# A minibinder on the surface of a bacterial transcriptional regulator

The binder covered a surface formed by a helical stretch of the target, the loops beside it and a few neighbouring strands, where aromatic and aliphatic side chains lay among several arginines. The target was a bacterial transcriptional regulator, and the binder was a 70-residue design with three strands and a helix. Every structure and every statement about binding here came from computational prediction, not measurement.

Target sequence: MFANPVPGRTTADTEGDVVVLLIGMRINHFWAAHHWLPVLLAMPRMLRELGKAPERGLLGHVLLTAGPRTYYVVQYWESKEKLYAYAQAPDMFHRRAWAIINRKEKAGKARQHVGLWHETYVVPEGSYESIYADMPAFGLAAAHGQVPLERRGRTGKDRFAHRSAKAKVAEEAK

Starting binder: RRRRGDFSAEVRIREYKFKKKGKNKTRFVRTFKIREKGKSVTVTVTVDDDEDPFAYPLLLRLSFFLQLLN

Predicted structure:
């Protein structure tokens, strides 16, 4: 539960594109707990469901809070296709959470009390880098694994420039 | 000194220990009493440590932030 730090500096062992979803909620009115509490609880339950079904493509997550009103998850996905397949599945929390808000919106209630948002990023190889110092496995490194920093470079410029052997072969074939 | 008179929150937590299939388990029951701008709510949430492993830390963070706002 509380992972120990990995001594020294590391970087994520990621090859190819990285797919990141940020998804969250805001408690707009604390007094309206009947409206926001089900949404708040659905976030950890979604993560448990996906943890039991790794073939659906969730590689890792970070559950975050930004003060008393804002709760969100950073999610690392295997592919955009698997992310969208999950988002469209009728039995998944994401669809049920939006359905709850949409139903209460028609009744004139839900839009005021609970904010809901997400941002999706597909980040091509060459457009990301990472560094961790005396951290447990975290974020991208927890999702993809990690290596000592020097394997990708001690500067951000070098880590951005890292090219997988697969990417080099694909570029040479063109 | 001015207080934030428009907000108050009470959080009460009760723990119930039980056995399930020979293993020790804990059930957490949290009651939130929240008053904000003249409106109020009381809600109760039950979370078992073996069935809701991510929900307990989230509710703990919520409880902490609500107390800071008092």
């Amino acid at each position: 539960m509380f992972a120990n730090p990995v001594p020294g500096r590391t970087t994520a062992d990621t090859e190819g594109d990285v797919v990141v979803l940020l998804i969250g909620m805001r408690i707009n009115h604390f007094w309206a707990a009947h409206h926001w509490l089900p949404v708040l609880l659905a976030m950890p339950r979604m993560l448990r469901e996906l943890g039991k079904a790794p073939e659906r493509g969730l590689l890792g997550h970070v559950l975050l809070t930004a003060g008393p009103r804002t709760y969100y998850v950073v999610q690392y996905w295997e592919s955009k296709e698997k992310l969208y397949a999950y988002a469209q599945a009728p039995d998944m929390f994401h669809r049920r959470a939006w359905a709850i808000i949409n139903r209460k919106e028609k009744a004139g209630k839900a839009r005021q009390h609970v904010g809901l948002w997400h941002e999706t990023y597909v980040v091509p190889e060459g457009s990301y880098e990472s560094i961790y110092a005396d951290m447990p496995a975290f974020g991208l490194a927890a999702a993809h694994g990690q290596v000592p920093l020097e394997r990708r470079g001690r500067t951000g410029k070098d880590r951005f420039a890292h090219r997988s052997a697969k990417a080099k072969v694909a570029e040479e074939a063109k | 000194r001015r207080r934030r008179g428009d907000f108050s929150a009470e959080v009460r937590i009760r723990e119930y220990k039980f056995k399930k299939k020979g293993k020790n388990k804990t059930r957490f029951v949290r009651t939130f009493k929240i008053r904000e701008k003249g409106k109020s709510v009381t809600v109760t949430v039950t979370v078992d440590d073996d069935e809701d492993p991510f929900a307990y830390p989230l509710l703990l963070r919520l409880s902490f932030f609500l107390q800071l706002l008092n």

Target residues are written by letter and number (F30), and binder residues by position. Each variant was built on and compared with the parent sequence, the best design so far, and its substitutions were discarded unless stated otherwise.

## The target loops and the binder helix

The first variant combined E to A at position 36 with F to Y at position 65. The strand glutamate had hydrogen-bonded to the backbone of F30 and W31, packed against both and formed a salt bridge with R69; the helical phenylalanine had rested on G67 and P68. The variant underperformed in silico. Tyrosine kept the same partners, but alanine touched only W31, making the lost polar bonds the likelier cause.

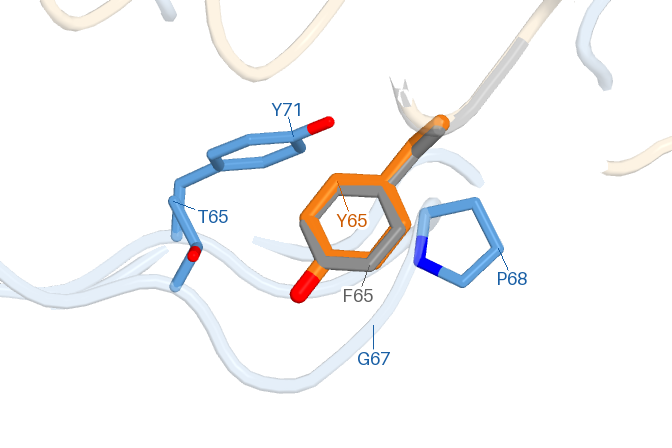
F to Y at position 65 near target T65, G67, P68 and Y71, with the old side chain gray, the new one orange and target residues blue. The close-ups each come from a single predicted structure, whose polar contacts are dashed; the text goes by what most predictions agree on, which may be fewer bonds.

Next came R to W at position 61 and L to F at position 69, both in the helix. Arginine had hydrogen-bonded to the L63 backbone and lain against T65, while leucine had contacted F30 and P68. Binding was predicted to be much weaker, and the complex could not be modelled reliably. Either aromatic ring may have been difficult to accommodate.

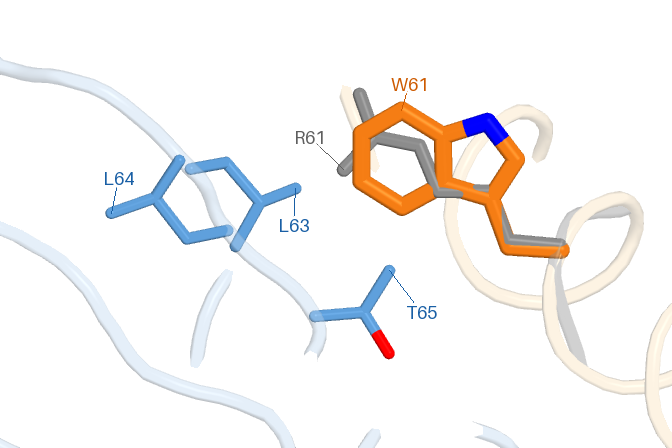
R to W at position 61, with target L63, L64 and T65.

K to V at position 25, a strand site without lasting target contact, was paired with F to L at position 54, where the ring had met P44, L47, R48 and H61. This variant was predicted to bind more tightly and became the parent sequence. Leucine retained only P44 and L47, and valine made no persistent contact. A compact side chain may have suited that hydrophobic patch, or valine may have stabilised its strand.

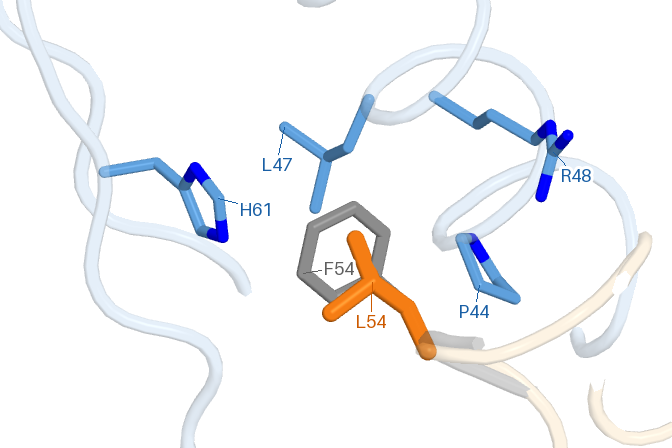
F to L at position 54, with target P44, L47, R48 and H61.

L to E at position 62 accompanied F to Y at position 65, altering helix residues that had touched W36 and the G67–P68 pair, respectively. The substitutions were expected to reduce affinity sharply, and no dependable binding arrangement emerged. Burying a carboxylate against tryptophan was plausibly costly, although the tyrosine could also have contributed.

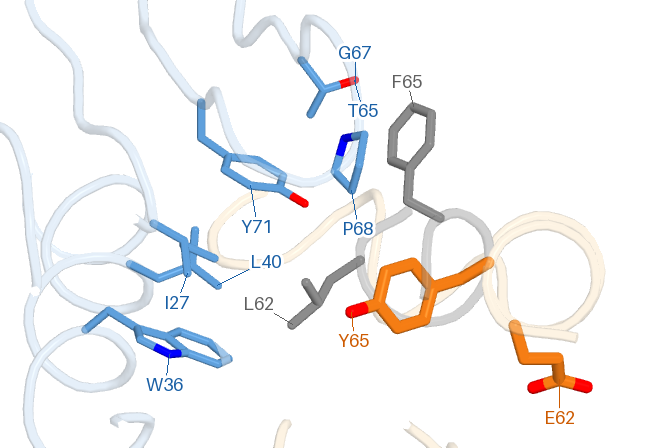
L to E at position 62 and F to Y at position 65, overlaid on the parent's pose near target W36, G67 and P68.

## The binder strands and the loop facing R48

Another variant carried F to L at position 7, E to D at position 36, D to L at position 50 and L to E at position 58. The old residues had, in order, contacted F30, bonded to F30, W31 and R69, made a backbone hydrogen bond to R48, and nestled among L40, P44, L63 and Y71. It underperformed severely in silico, leaving its placement uncertain. Charge in the hydrophobic pocket at position 58 was one suspect, and the shorter reach of aspartate another.

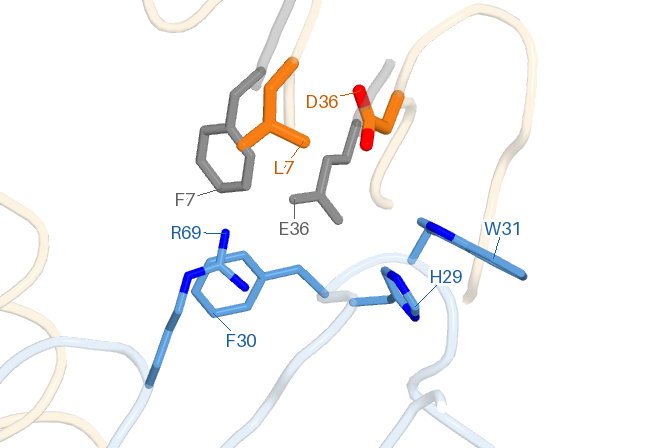
F to L at position 7 and E to D at position 36, overlaid on the parent's pose near target F30, W31 and R69.

F to Y at position 7 and V to I at position 43 changed strand residues that had lain against F30 and against A33, H34 and L37, respectively. Much weaker binding was predicted. Tyrosine additionally reached P68, whereas isoleucine traded the valine's partners for W36. Position 45 lost L41, and positions 50 and 52 lost their bonds to R48 and R45, suggesting that the added bulk had shifted the binder.

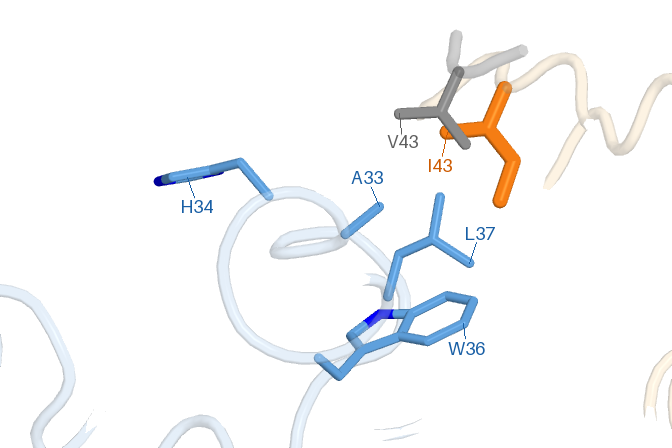
V to I at position 43, with target A33, H34, W36 and L37.

In the loop before the helix, E to T at position 51 and D to E at position 52 replaced residues that had bonded to R48 through the backbone and formed a salt bridge with R45, respectively. Predicted affinity was essentially unchanged. Both interactions survived, probably because a backbone bond depends little on the side chain and glutamate preserved the negative charge.

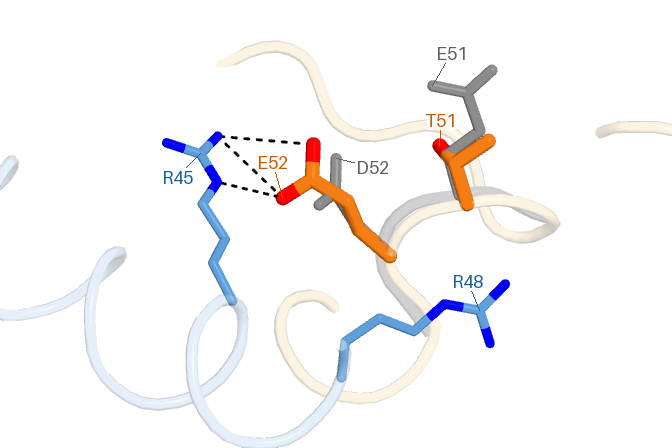
E to T at position 51 and D to E at position 52, with target R45 and R48.

The helix then received L to E at position 54, P to L at position 57, R to Q at position 61 and F to M at position 65. Leucine had touched P44 and L47, proline nothing consistently, arginine L63 and T65, and phenylalanine G67 and P68. The variant performed about as well as its parent in silico. Glutamate hydrogen-bonded to H61 and lay against L63, the new leucine reached M1, and methionine added T65 and Y71. These gains may have offset glutamine merely grazing T65 and positions 50 and 53 releasing R48.

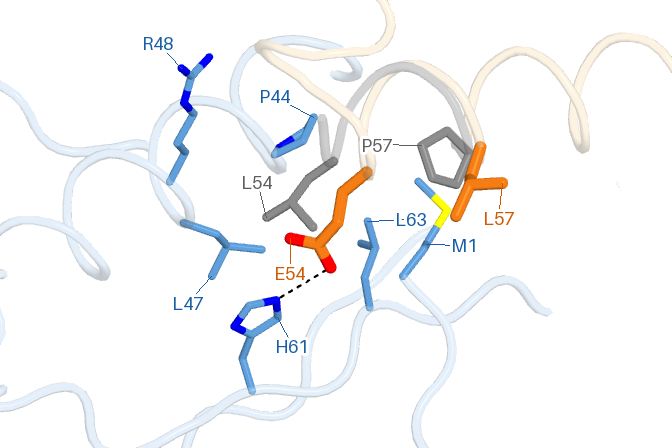
L to E at position 54 and P to L at position 57, with target M1, P44, L47, H61 and L63.

E to N at position 51, whose backbone had bonded to R48, was combined with L to D at position 66, whose side chain had rested on F30. A large reduction in affinity was expected, and the binder had no well-defined placement. Aspartate seemed the likelier cause, since it favours neither helices nor burial against an aromatic ring.

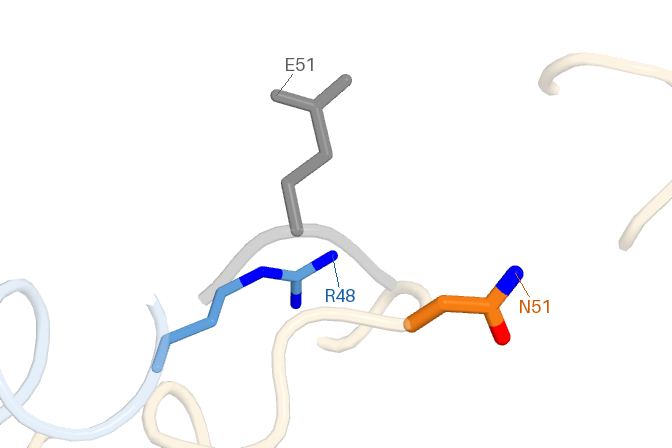
E to N at position 51, overlaid on the parent's pose near target R48.

## The second strand and the contact with T65

F to Y at position 28, which had no stable target partner, came with R to Q at position 61, which had engaged L63 and T65. The variant was predicted to bind more weakly. Tyrosine remained out of contact, glutamine kept only T65, and position 53 left R48. Because the same glutamine had appeared in a neutral variant, its lost hydrogen bond was not a sufficient explanation.

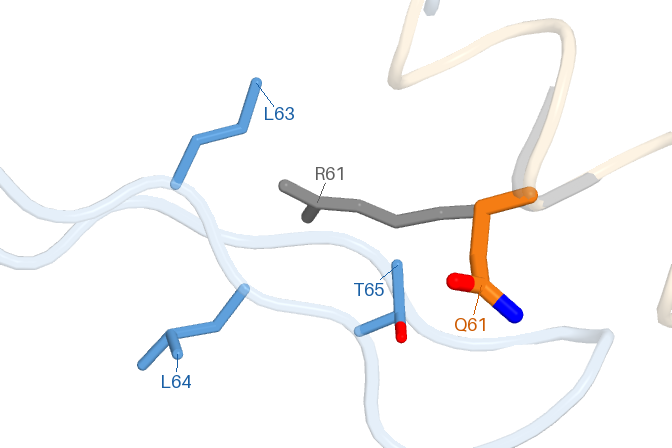
R to Q at position 61, with target L63, L64 and T65.

R to Q at position 61 was also paired with I to L at position 34, altering the L63 and T65 contacts and a strand contact with F30. This combination underperformed greatly in silico. Leucine touched F30 and W36, and glutamine scarcely met T65, while hydrogen bonds from position 36 to W31 and position 50 to R48 disappeared. Losing isoleucine's beta branch may have disturbed the strand.

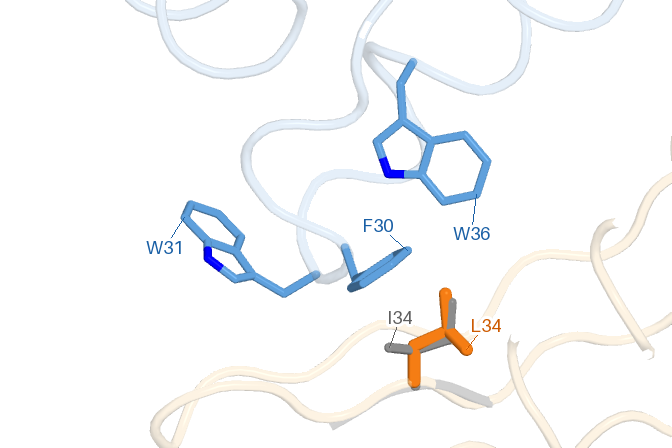
I to L at position 34, with target F30, W31 and W36.

I to Y at position 34 and D to E at position 50 changed the same F30 contact and a residue whose backbone had bonded to R48. Predicted binding was far weaker, with no trustworthy model of the complex. As with leucine, a poor match in shape at position 34 was plausible, though neither substitution there was tested alone.

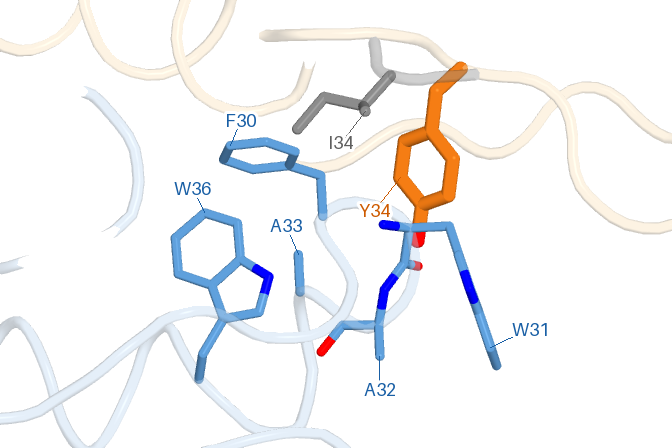
I to Y at position 34, overlaid on the parent's pose near target F30, W31, A33 and W36.

## The periphery of the interface

V to T at position 29, K to N at position 37, E to T at position 51 and Y to V at position 56 were introduced together. Only position 51 had held the target steadily, through its backbone bond to R48. The set was expected to enhance affinity and was carried forward as the parent sequence. Threonine kept that bond, the others stayed out of contact, and position 61 lost its hydrogen bond to L63. The contacts did not explain the gain.

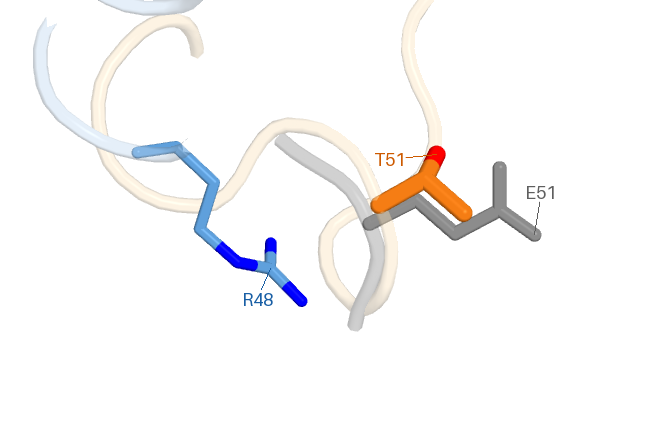
E to T at position 51, with target R48.

R to P at position 2 and K to S at position 33 involved residues without sustained target contact. No appreciable change in affinity was predicted. Neither replacement engaged the target, consistent with both sites lying outside the interface.

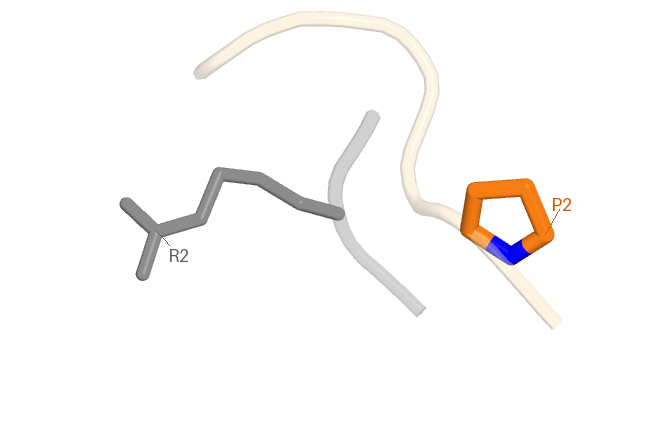
R to P at position 2, with no target residue close enough to draw.

## The faces against F30 and the target helix

L to R at position 66 and L to N at position 69 replaced leucines that had both touched F30, the latter also P68. The variant was predicted to bind much more weakly and could not be positioned with confidence. Polar side chains probably failed to replace the hydrophobic cover over F30.

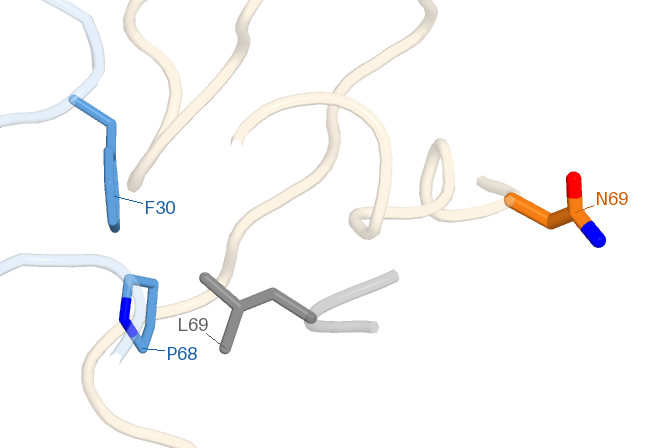
L to N at position 69, overlaid on the parent's pose near target F30 and P68.

A further variant joined V to Y at position 43, D to W at position 50, T to D at position 51 and L to V at position 54. Valine had contacted A33, H34 and L37, the loop backbone R48, and leucine P44 and L47. It underperformed by a wide margin in silico. Tyrosine and the loop kept their partners, but the new valine missed L47 and position 61 left T65. These modest losses did not clearly account for so large a decline.

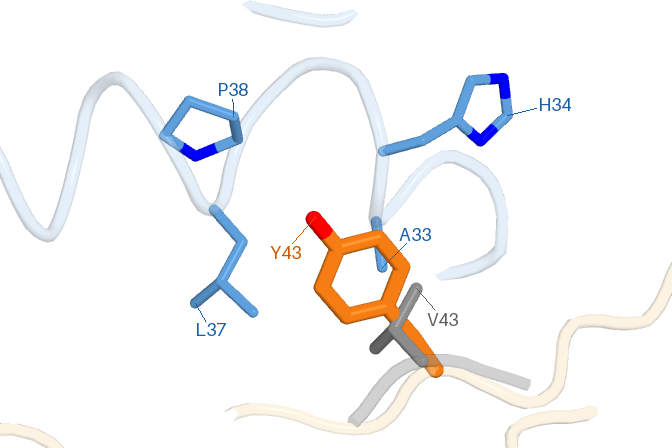
V to Y at position 43, with target A33, H34, L37 and P38.

K to Y at position 39, V to I at position 45, P to W at position 53 and L to D at position 69 were then combined. The original residues had, in order, touched W31, brushed L37 and L41, leaned on R48, and covered F30 and P68. Affinity was expected to fall steeply, and the binding geometry was unresolved. Charge beside F30 or added bulk elsewhere could have been responsible.

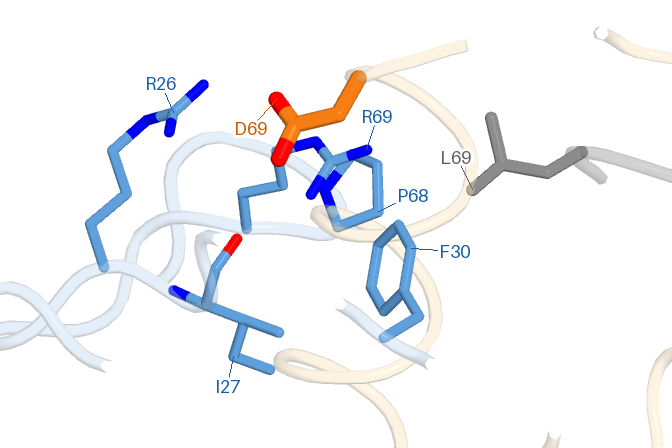
L to D at position 69, overlaid on the parent's pose near target F30, P68 and R69.

F to M at position 7, K to L at position 39, V to A at position 43 and L to P at position 54 altered contacts with F30, W31, the A33–H34–L37 patch and the P44–L47 pair, respectively. Far weaker binding was predicted, without a credible bound structure. Alanine may have left a cavity, and proline may have distorted the start of the helix.

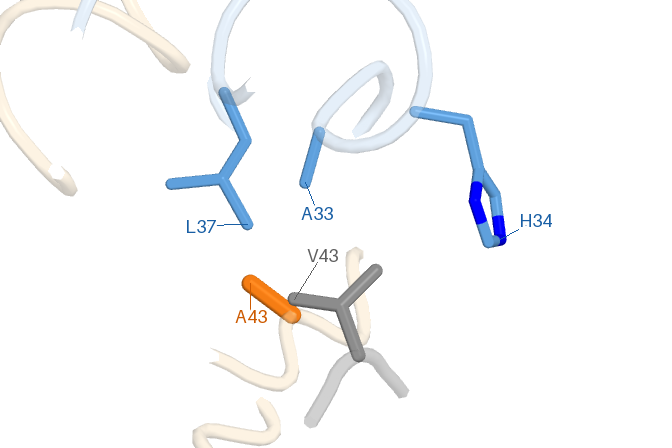
V to A at position 43, overlaid on the parent's pose near target A33, H34 and L37.

## What the target wanted from a binder

The best design carried V at positions 25 and 56, T at positions 29 and 51, N at position 37 and L at position 54. It far outperformed the starting design in silico, and its interface was modelled with confidence.

Final binder: RRRRGDFSAEVRIREYKFKKKGKNVTRFTRTFKIRENGKSVTVTVTVDDDTDPLAVPLLLRLSFFLQLLN

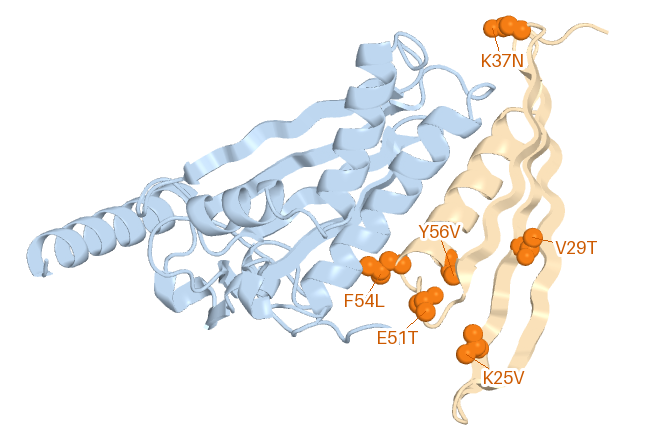
The final complex, with the target pale blue, the binder pale orange and side chains differing from the start shown as orange spheres.

Since substitutions always came in groups, individual preferences remained inferences. The predictions favoured hydrophobic cover around F30, from phenylalanine at position 7, isoleucine at position 34 and leucines at positions 66 and 69. Along the target helix they favoured valines at positions 41 and 43 and leucines at positions 54, 58, 59 and 62, with phenylalanine, or possibly methionine, at position 65 against G67 and P68.

The favoured polar contacts were glutamate at position 36 for the F30–W31 backbone and R69, an acidic residue at position 52 for R45, and the backbone of positions 50 and 51 for R48. Arginine at position 61 was retained against T65, although its hydrogen bond appeared dispensable. The predictions argued against charged or polar residues at positions 58, 62, 66 and 69, shortening position 36, and reshaping the side chains at positions 34 and 43.